Mutating a minibinder against a Paenibacillus PTS sugar transporter subunit IIA

The surface this binder covered on subunit IIA of a PTS sugar transporter, from an unclassified Paenibacillus, was a patch of mostly hydrophobic loops around a histidine, flanked by helices carrying charged side chains. The binder was a 64-residue miniprotein with two helices. All structures and outcomes here were computed, not measured.

Target sequence: MDSELVFLRQNFTTKEEVISFLGQKIYAEGLIRSTEGFIGLVLEREQAAPTAYGNLVAIPHPIIPQSNQTVWAVCTLQQPIDWGDKPVQFICLLSIERNGKEPPAKMYKHLMELVDNSDIIQQILKCETYEEFSRIIVKYKLY

Starting binder: NKKEKKIKKLIKTFIKLMKYINRKIKEYIEDNDDDDDDVKPAKFIVMFEVLMFYRQIIRVKKSQ

Here is the predicted structure of the unmutated complex.
């Protein structure tokens, strides 16, 4: 997980702010060609059904692969926010690589751990630095 | 009962979502003249959505 795509204890108050922020950061890393196009597709998917899956976790994503490599962009918040039907405080924006390479099967397992394991999320929400965040990822083998 | 109502709502939402996803995939294929654009990357997202739905159902059935 790229340290340039992990943003801890932020003060965003809306779903749209978080998605826009993370999309801008993904663009800044050279992973997508259009910030506005990408954010639009993620928000369009959100309109069909909110991507809050419990455990304070949201996993916004576009339906059609958009990025030049598979990426997770992470944001934690100081306070929970509304994600349509559930509160969230850990947001993992997921973008799948264009051109057909399948993500590894362990990636499903990692996403399941985040939505199912409250101890992991509660530890992540306390992290103030990437080094603290990285230790949690290593401890629970989420890499 | 309460569990049955929650399950019915989850199913209804999932059907709407799958219809939306199928439409977006069809639109992408039609708008892209490149036949090498492959449904396989969308397959990961479809399977992720199915997995999330399945876990939500399991959680409702196991709750007291």
């Amino acid at each position: 997980m790229d340290s340039e795509l992990v943003f801890l204890r932020q003060n965003f108050t809306t779903k749209e702010e978080v998605i826009s922020f993370l999309g801008q950061k993904i663009y800044a890393e050279g992973l997508i060609r259009s910030t506005e196009g990408f954010i639009g597709l993620v928000l369009e998917r959100e309109q069909a059904a909110p991507t809050a899956y419990g455990n304070l976790v949201a996993i916004p994503h576009p339906i059609i692969p958009q990025s030049n490599q598979t990426v997770w962009a992470v944001c934690t918040l100081q306070q929970p926010i509304d994600w349509g039907d559930k509160p969230v405080q850990f947001i993992c924006l997921l973008s799948i690589e264009r051109n057909g390479k399948e993500p590894p099967a362990k990636m499903y397992k990692h996403l399941m751990e985040l939505v199912d394991n409250s101890d992991i999320i509660q530890q992540i929400l306390k992290c103030e630095t990437y080094e603290e965040f990285s230790r949690i990822i290593v401890k629970y083998k989420l890499y | 009962n309460k569990k049955e109502k929650k399950i019915k709502k989850l199913i209804k939402t999932f059907i709407k979502l799958m219809k939306y996803i199928n439409r977006k995939i069809k639109e992408y294929i039609e708008d892209n003249d490149d036949d090498d654009d492959d449904v396989k990357p969308a397959k990961f997202i479809v399977m992720f959505e199915v997995l999330m739905f399945y876990r939500q159902i399991i959680r409702v059935k196991k709750s007291q």

At the start, the binder's first helix lay against target E44, R45, A48, I63 and I64. Its second helix ran from target P65, past H61 and Y108, to M112 and D116. Each candidate was one mutation in the baseline, meaning the best binder up to that point, and mutations were carried forward only when they improved on it.

The first candidate, K43R, left predicted binding about the same. The binder's lysine had only grazed target E102 and Y108, whereas arginine formed a salt bridge with E102. Ion pairs at the edge of an interface compete with water, which may explain why this one added so little.

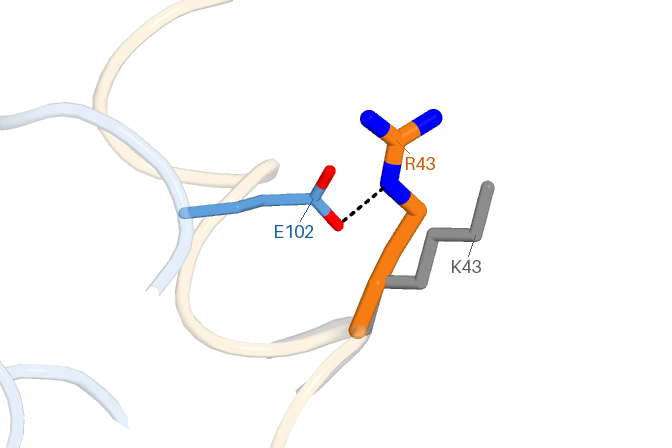
K43R beside target E102, with the old side chain in gray, the new one in orange and target residues in blue. Only one of the repeated predictions is pictured each time, with dashes for its possible hydrogen bonds; some don't hold up in repeat predictions, and the text doesn't count them.

With M52F, the modelled interaction was essentially unchanged. Methionine had packed against target Y53 and M112, and phenylalanine kept both while also reaching I59 and L111. The ring suited these hydrophobic neighbors, but the extra contacts did not translate into an advantage.

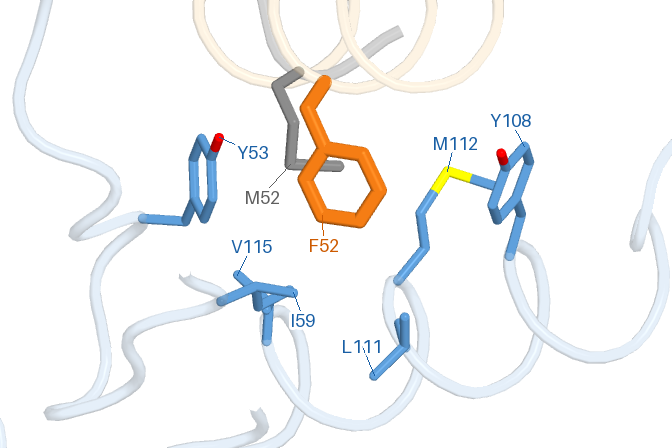
M52F among target Y53, I59, L111 and M112.

F44W came out level by the score. The binder's phenylalanine had rested on target I96, P103, M107 and Y108, while tryptophan lay along E102, P103 and P104, keeping the backbone hydrogen bond to Y108. Binder F48 also lost touch with target Y53. The larger ring seemed to trade one set of contacts for another.

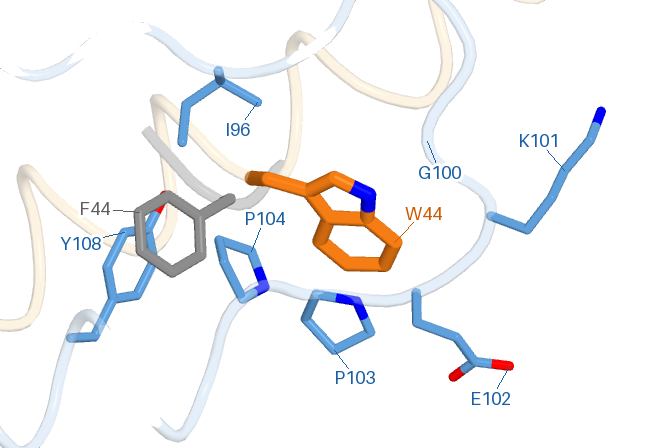
F44W with target I96, E102, P103, P104 and Y108.

K24R was not expected to change affinity. Like lysine, arginine formed a salt bridge with target E44 and leaned on I63, and it added some packing against E44. Either long, positive side chain apparently did the job.

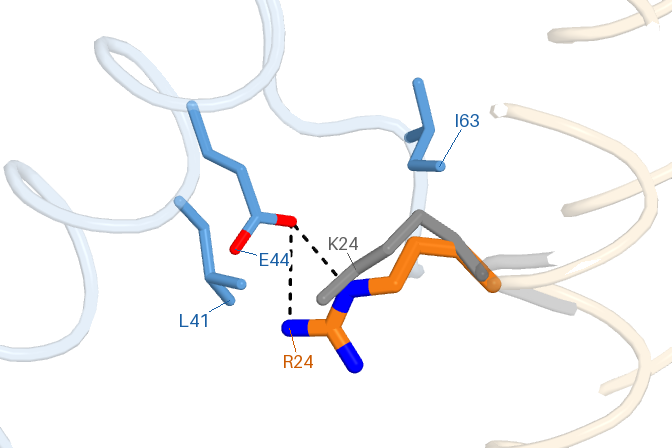
K24R near target L41, E44 and I63.

I45K made predicted binding weaker. Isoleucine had sat against target H61, I63 and I96. Lysine kept H61 and I63, lost I96 and brought its positive charge close to target R45. Binder F44 and F48 also came away from target I96 and Y53, respectively. Like-charge repulsion and the cost of putting a charge in a greasy site probably both contributed.

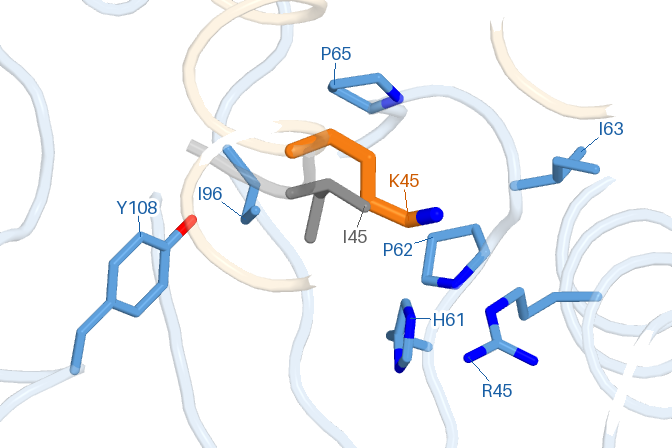
I45K with target R45, H61, I63 and I96.

For L17Q, the modelled interaction held steady. Leucine had packed on target R45, while glutamine touched A49 instead. Binder I21 picked up the R45 contact and I25 reached target I64, though binder I45 left target I63. Neighbors may have compensated for the missing leucine.

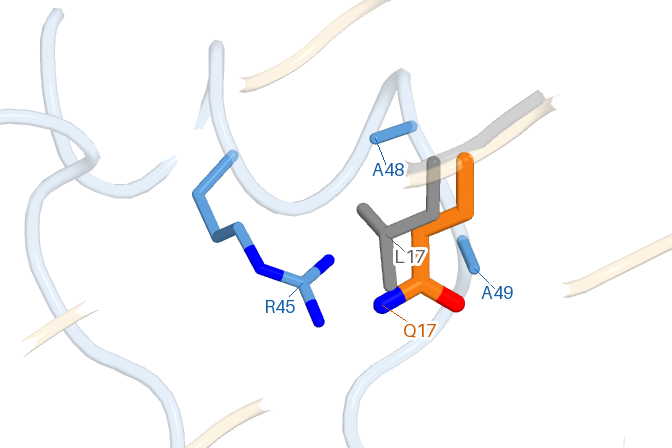
L17Q beside target R45, A48 and A49.

M52I was neither superior nor inferior by the score. Isoleucine touched target Y53 and M112 just as methionine had, and binder F48 gained contact with M112. Together with the phenylalanine result, this suggested a site that accepted hydrophobic side chains of quite different shapes.

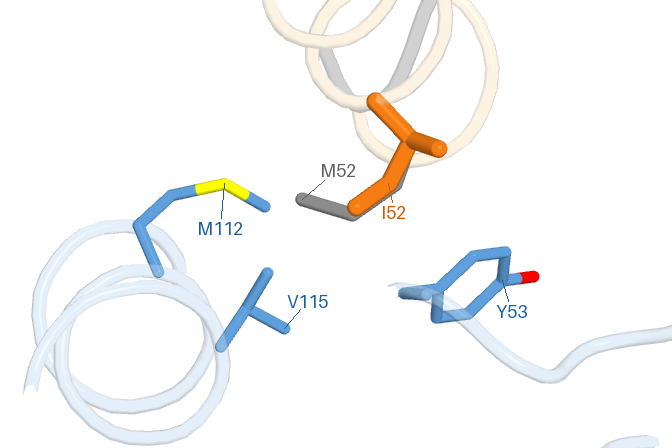
M52I with target Y53, M112 and V115.

F44Y made no real difference to predicted binding. Tyrosine hydrogen-bonded to the backbone of target K101 and E102 and retained the P103 contact and the backbone bond to Y108. It gave up phenylalanine's packing on I96, M107 and Y108, and binder F48 again left target Y53. The polar gains plausibly just offset the hydrophobic losses.

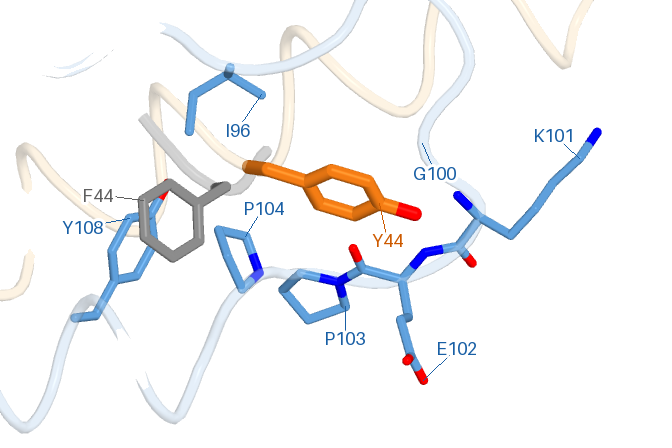
F44Y with target I96, K101, E102, P103 and Y108.

A42I made the modelled interaction stronger. The binder's alanine had scarcely reached target P65, whereas isoleucine packed against it. A proline ring offers a nonpolar face, and covering it with a larger hydrophobic side chain was the likely source of the gain. This candidate became the baseline, so later ones were built on A42I and compared with it.

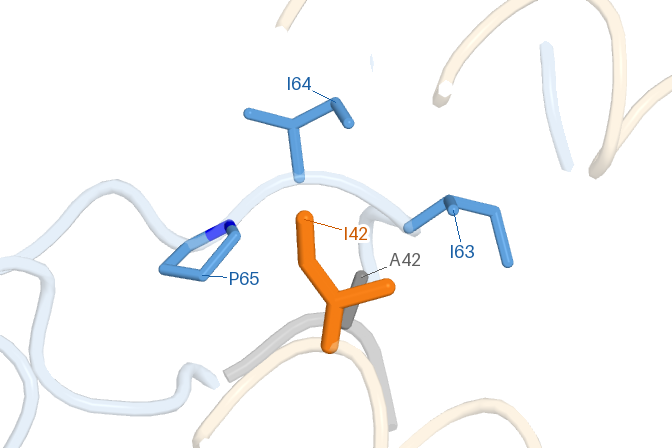
A42I next to target I63, I64 and P65.

D31E was expected to leave affinity where it was. Neither aspartate nor glutamate made steady contact with the target, and the charge stayed the same. Elsewhere, binder P41 lost a contact with target G100, with no evident cost.

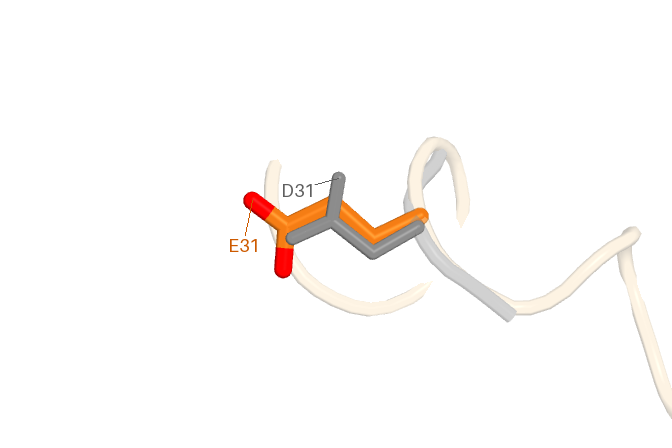
D31E, with no target residue close enough to be drawn.

Y20W was on a par with the baseline by the score. In the baseline, tyrosine hydrogen-bonded to target E44 and packed on E44, R45, A48 and I63. Tryptophan lost the hydrogen bond but covered the same residues, suggesting that the aromatic surface mattered more than the hydroxyl. Other contacts shifted both ways: binder D37 and D38 reached target N99, for example, while binder M52 left target M112.

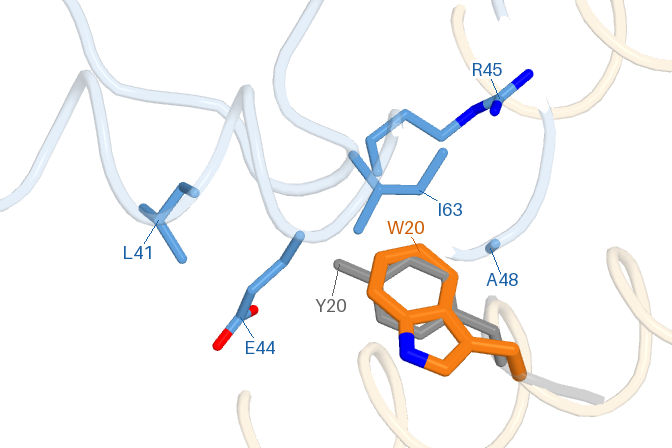
Y20W against target E44, R45, A48 and I63.

I45E was expected to reduce affinity. Glutamate still touched target I63 and I96, as isoleucine did in the baseline, and added P65, but it found no salt bridge. Binder F44 and F48 swapped some partners, losing target M107 and Y53 while gaining P104 and Y108. Since both charges had now fared worse here, the simplest inference was that this nonpolar site penalized stripping water from a charged group.

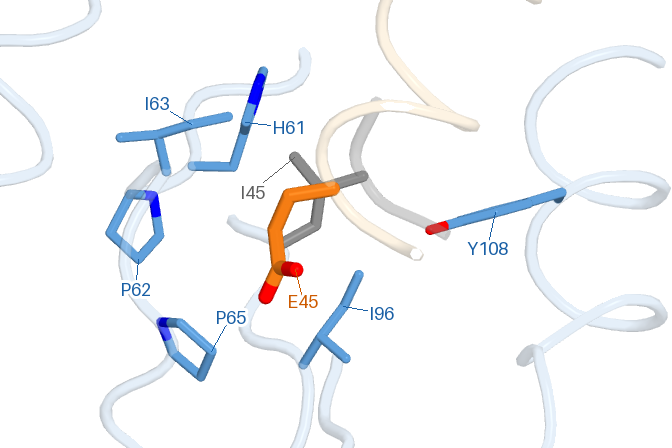
I45E among target H61, I63, P65 and I96.

After D38G, predicted binding stayed about level. Aspartate had only brushed target R98 and G100, and glycine was similarly marginal against P65 and N99. Binder I45 gained target P65 while binder P41 lost target G100. The side chain at the start of the second helix appeared to contribute little.

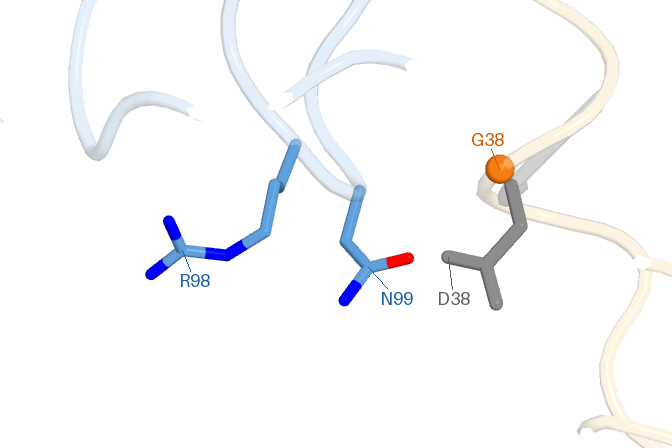
D38G near target R98 and N99.

With K24Y, the modelled interaction got much weaker. The baseline lysine formed a salt bridge with target E44 and touched I64. Tyrosine packed on L41, E44, I63 and I64 and hydrogen-bonded to E44, but could not pair charges. Binder Y20 and Y28 lost target R45 and I64, respectively, and binder F44 lost its backbone bond to target Y108. Given that arginine had been tolerated, the missing positive charge was a likely cause, perhaps compounded by a rigid ring crowding its neighbors.

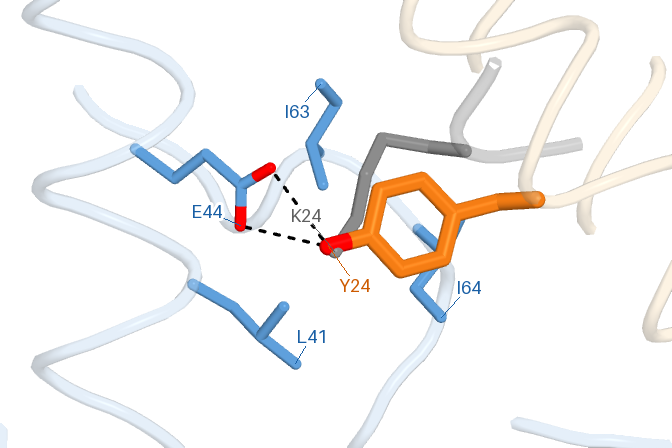
K24Y with target L41, E44, I63 and I64.

L17Y was far inferior by the score. Where leucine had simply packed on target R45, tyrosine hydrogen-bonded to it and packed on both R45 and A48. New contacts appeared elsewhere too, including binder Y28 on target P65, so the contacts did not explain the drop. Because glutamine had been acceptable, the ring's bulk was a more plausible suspect than its polarity.

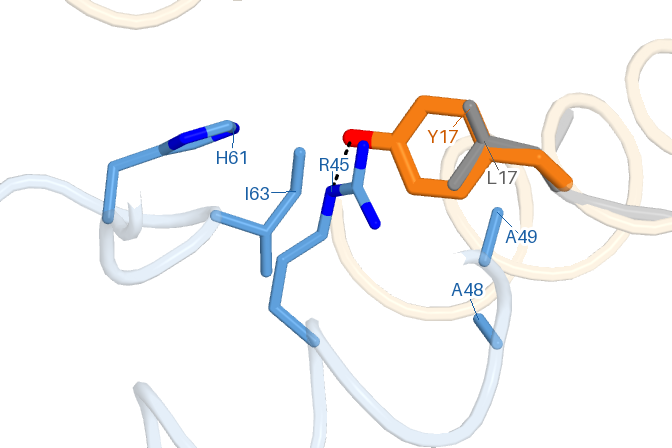
L17Y beside target R45, A48 and A49.

Predicted binding was weaker for Y20D. The short aspartate hardly reached target A48 and I63, giving up tyrosine's broad packing and its hydrogen bond to E44. Despite scattered gains elsewhere, the binder also lost the F44 backbone bond to target Y108 and the salt bridge from R59 to target D116. With tryptophan tolerated, the loss of a large aromatic face seemed the best explanation, and a negative charge near target E44 may have added to it.

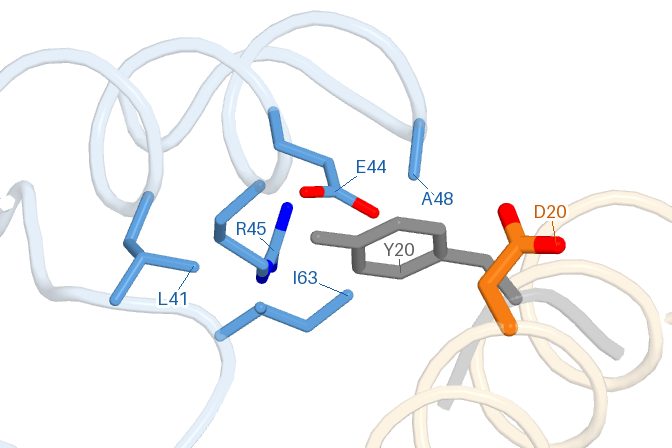
Y20D with target E44, R45, A48 and I63.

E49D was expected to enhance affinity. Aspartate kept both of glutamate's interactions, the salt bridge with target R45 and the hydrogen bond to H61. Meanwhile, binder K16 gained a hydrogen bond to the backbone of target Q47, and binder I45 packed on target P65. The shorter side chain may have let the helices settle more snugly, though its own contacts did not show why it did better. The baseline now became A42I/E49D.

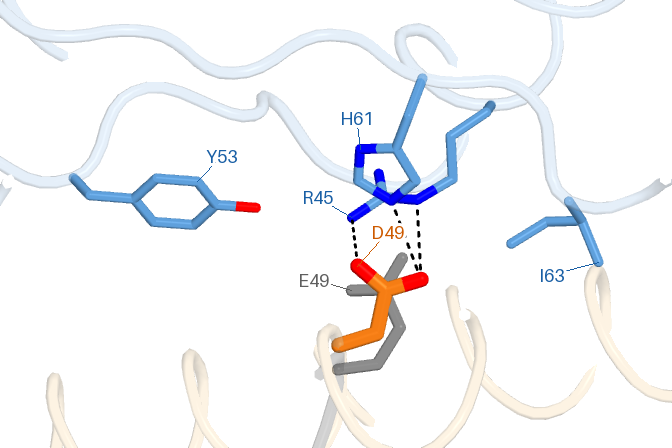
E49D with target R45, Y53, H61 and I63.

K16R left the modelled interaction much as it was. Lysine had hydrogen-bonded to the backbone of target Q47 and packed on A48, while arginine bonded to the backbone of A48 instead. Binder M52 also lost target M112. One backbone partner was apparently as good as the other.

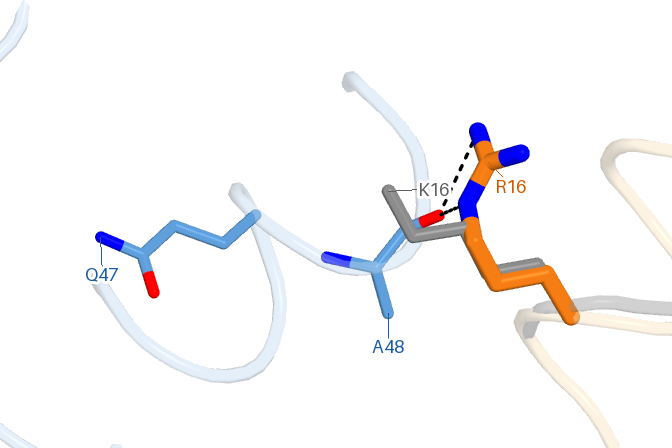
K16R next to target Q47 and A48.

I42W roughly matched the baseline in predicted binding. Tryptophan packed on target P65, as isoleucine had. Binder P41 gained target R98 and N99, but the bond from binder K16 to target Q47 disappeared, as did the contact of binder F44 with target I96. Once the proline was covered, more bulk seemed to offer nothing further.

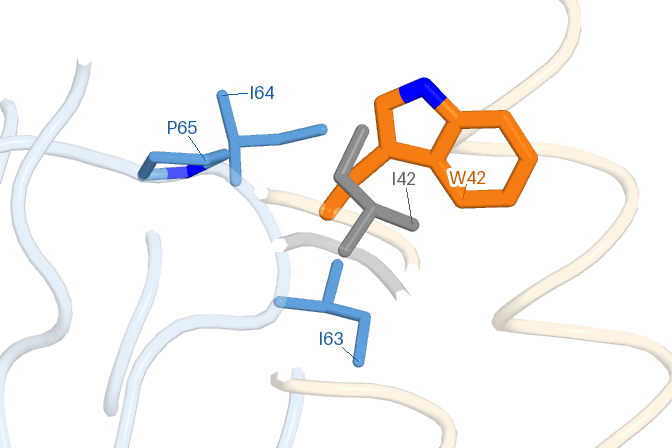
I42W beside target I63, I64 and P65.

The best design overall was A42I/E49D, which was superior to the starting binder by the score and had a confidently predicted interface.

Final binder: NKKEKKIKKLIKTFIKLMKYINRKIKEYIEDNDDDDDDVKPIKFIVMFDVLMFYRQIIRVKKSQ

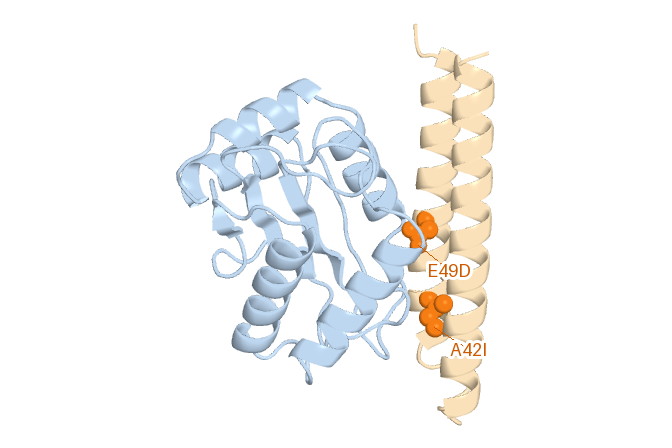
The final complex, with the target in pale blue, the binder in pale orange and the side chains changed by A42I/E49D as orange spheres.

For this target, the predictions favored a hydrophobic center on the binder's second helix. That meant isoleucine at 45 against target I63, P65 and I96, and a side chain larger than alanine at 42 to cover P65, with isoleucine sufficient. Binder position 44 accepted phenylalanine, tyrosine or tryptophan, and 52 accepted methionine, isoleucine or phenylalanine. Binder F48 against target Y53, I59, H61 and L111, and binder R55 paired with target D116, also carried the modelled interface, but neither was varied.

Around that center, the predictions favored an acid at binder 49 to engage target R45 and H61, with aspartate ahead of glutamate. On the first helix they favored a large aromatic at 20, lysine or arginine at 24 facing target E44, and a medium-sized residue such as leucine or glutamine at 17. The mutations tried at binder 16, 31, 38 and 43 mattered little. The predictions argued against either charge at 45, aspartate at 20 and especially tyrosine at 17 or 24, where extra contacts came with much weaker predicted binding.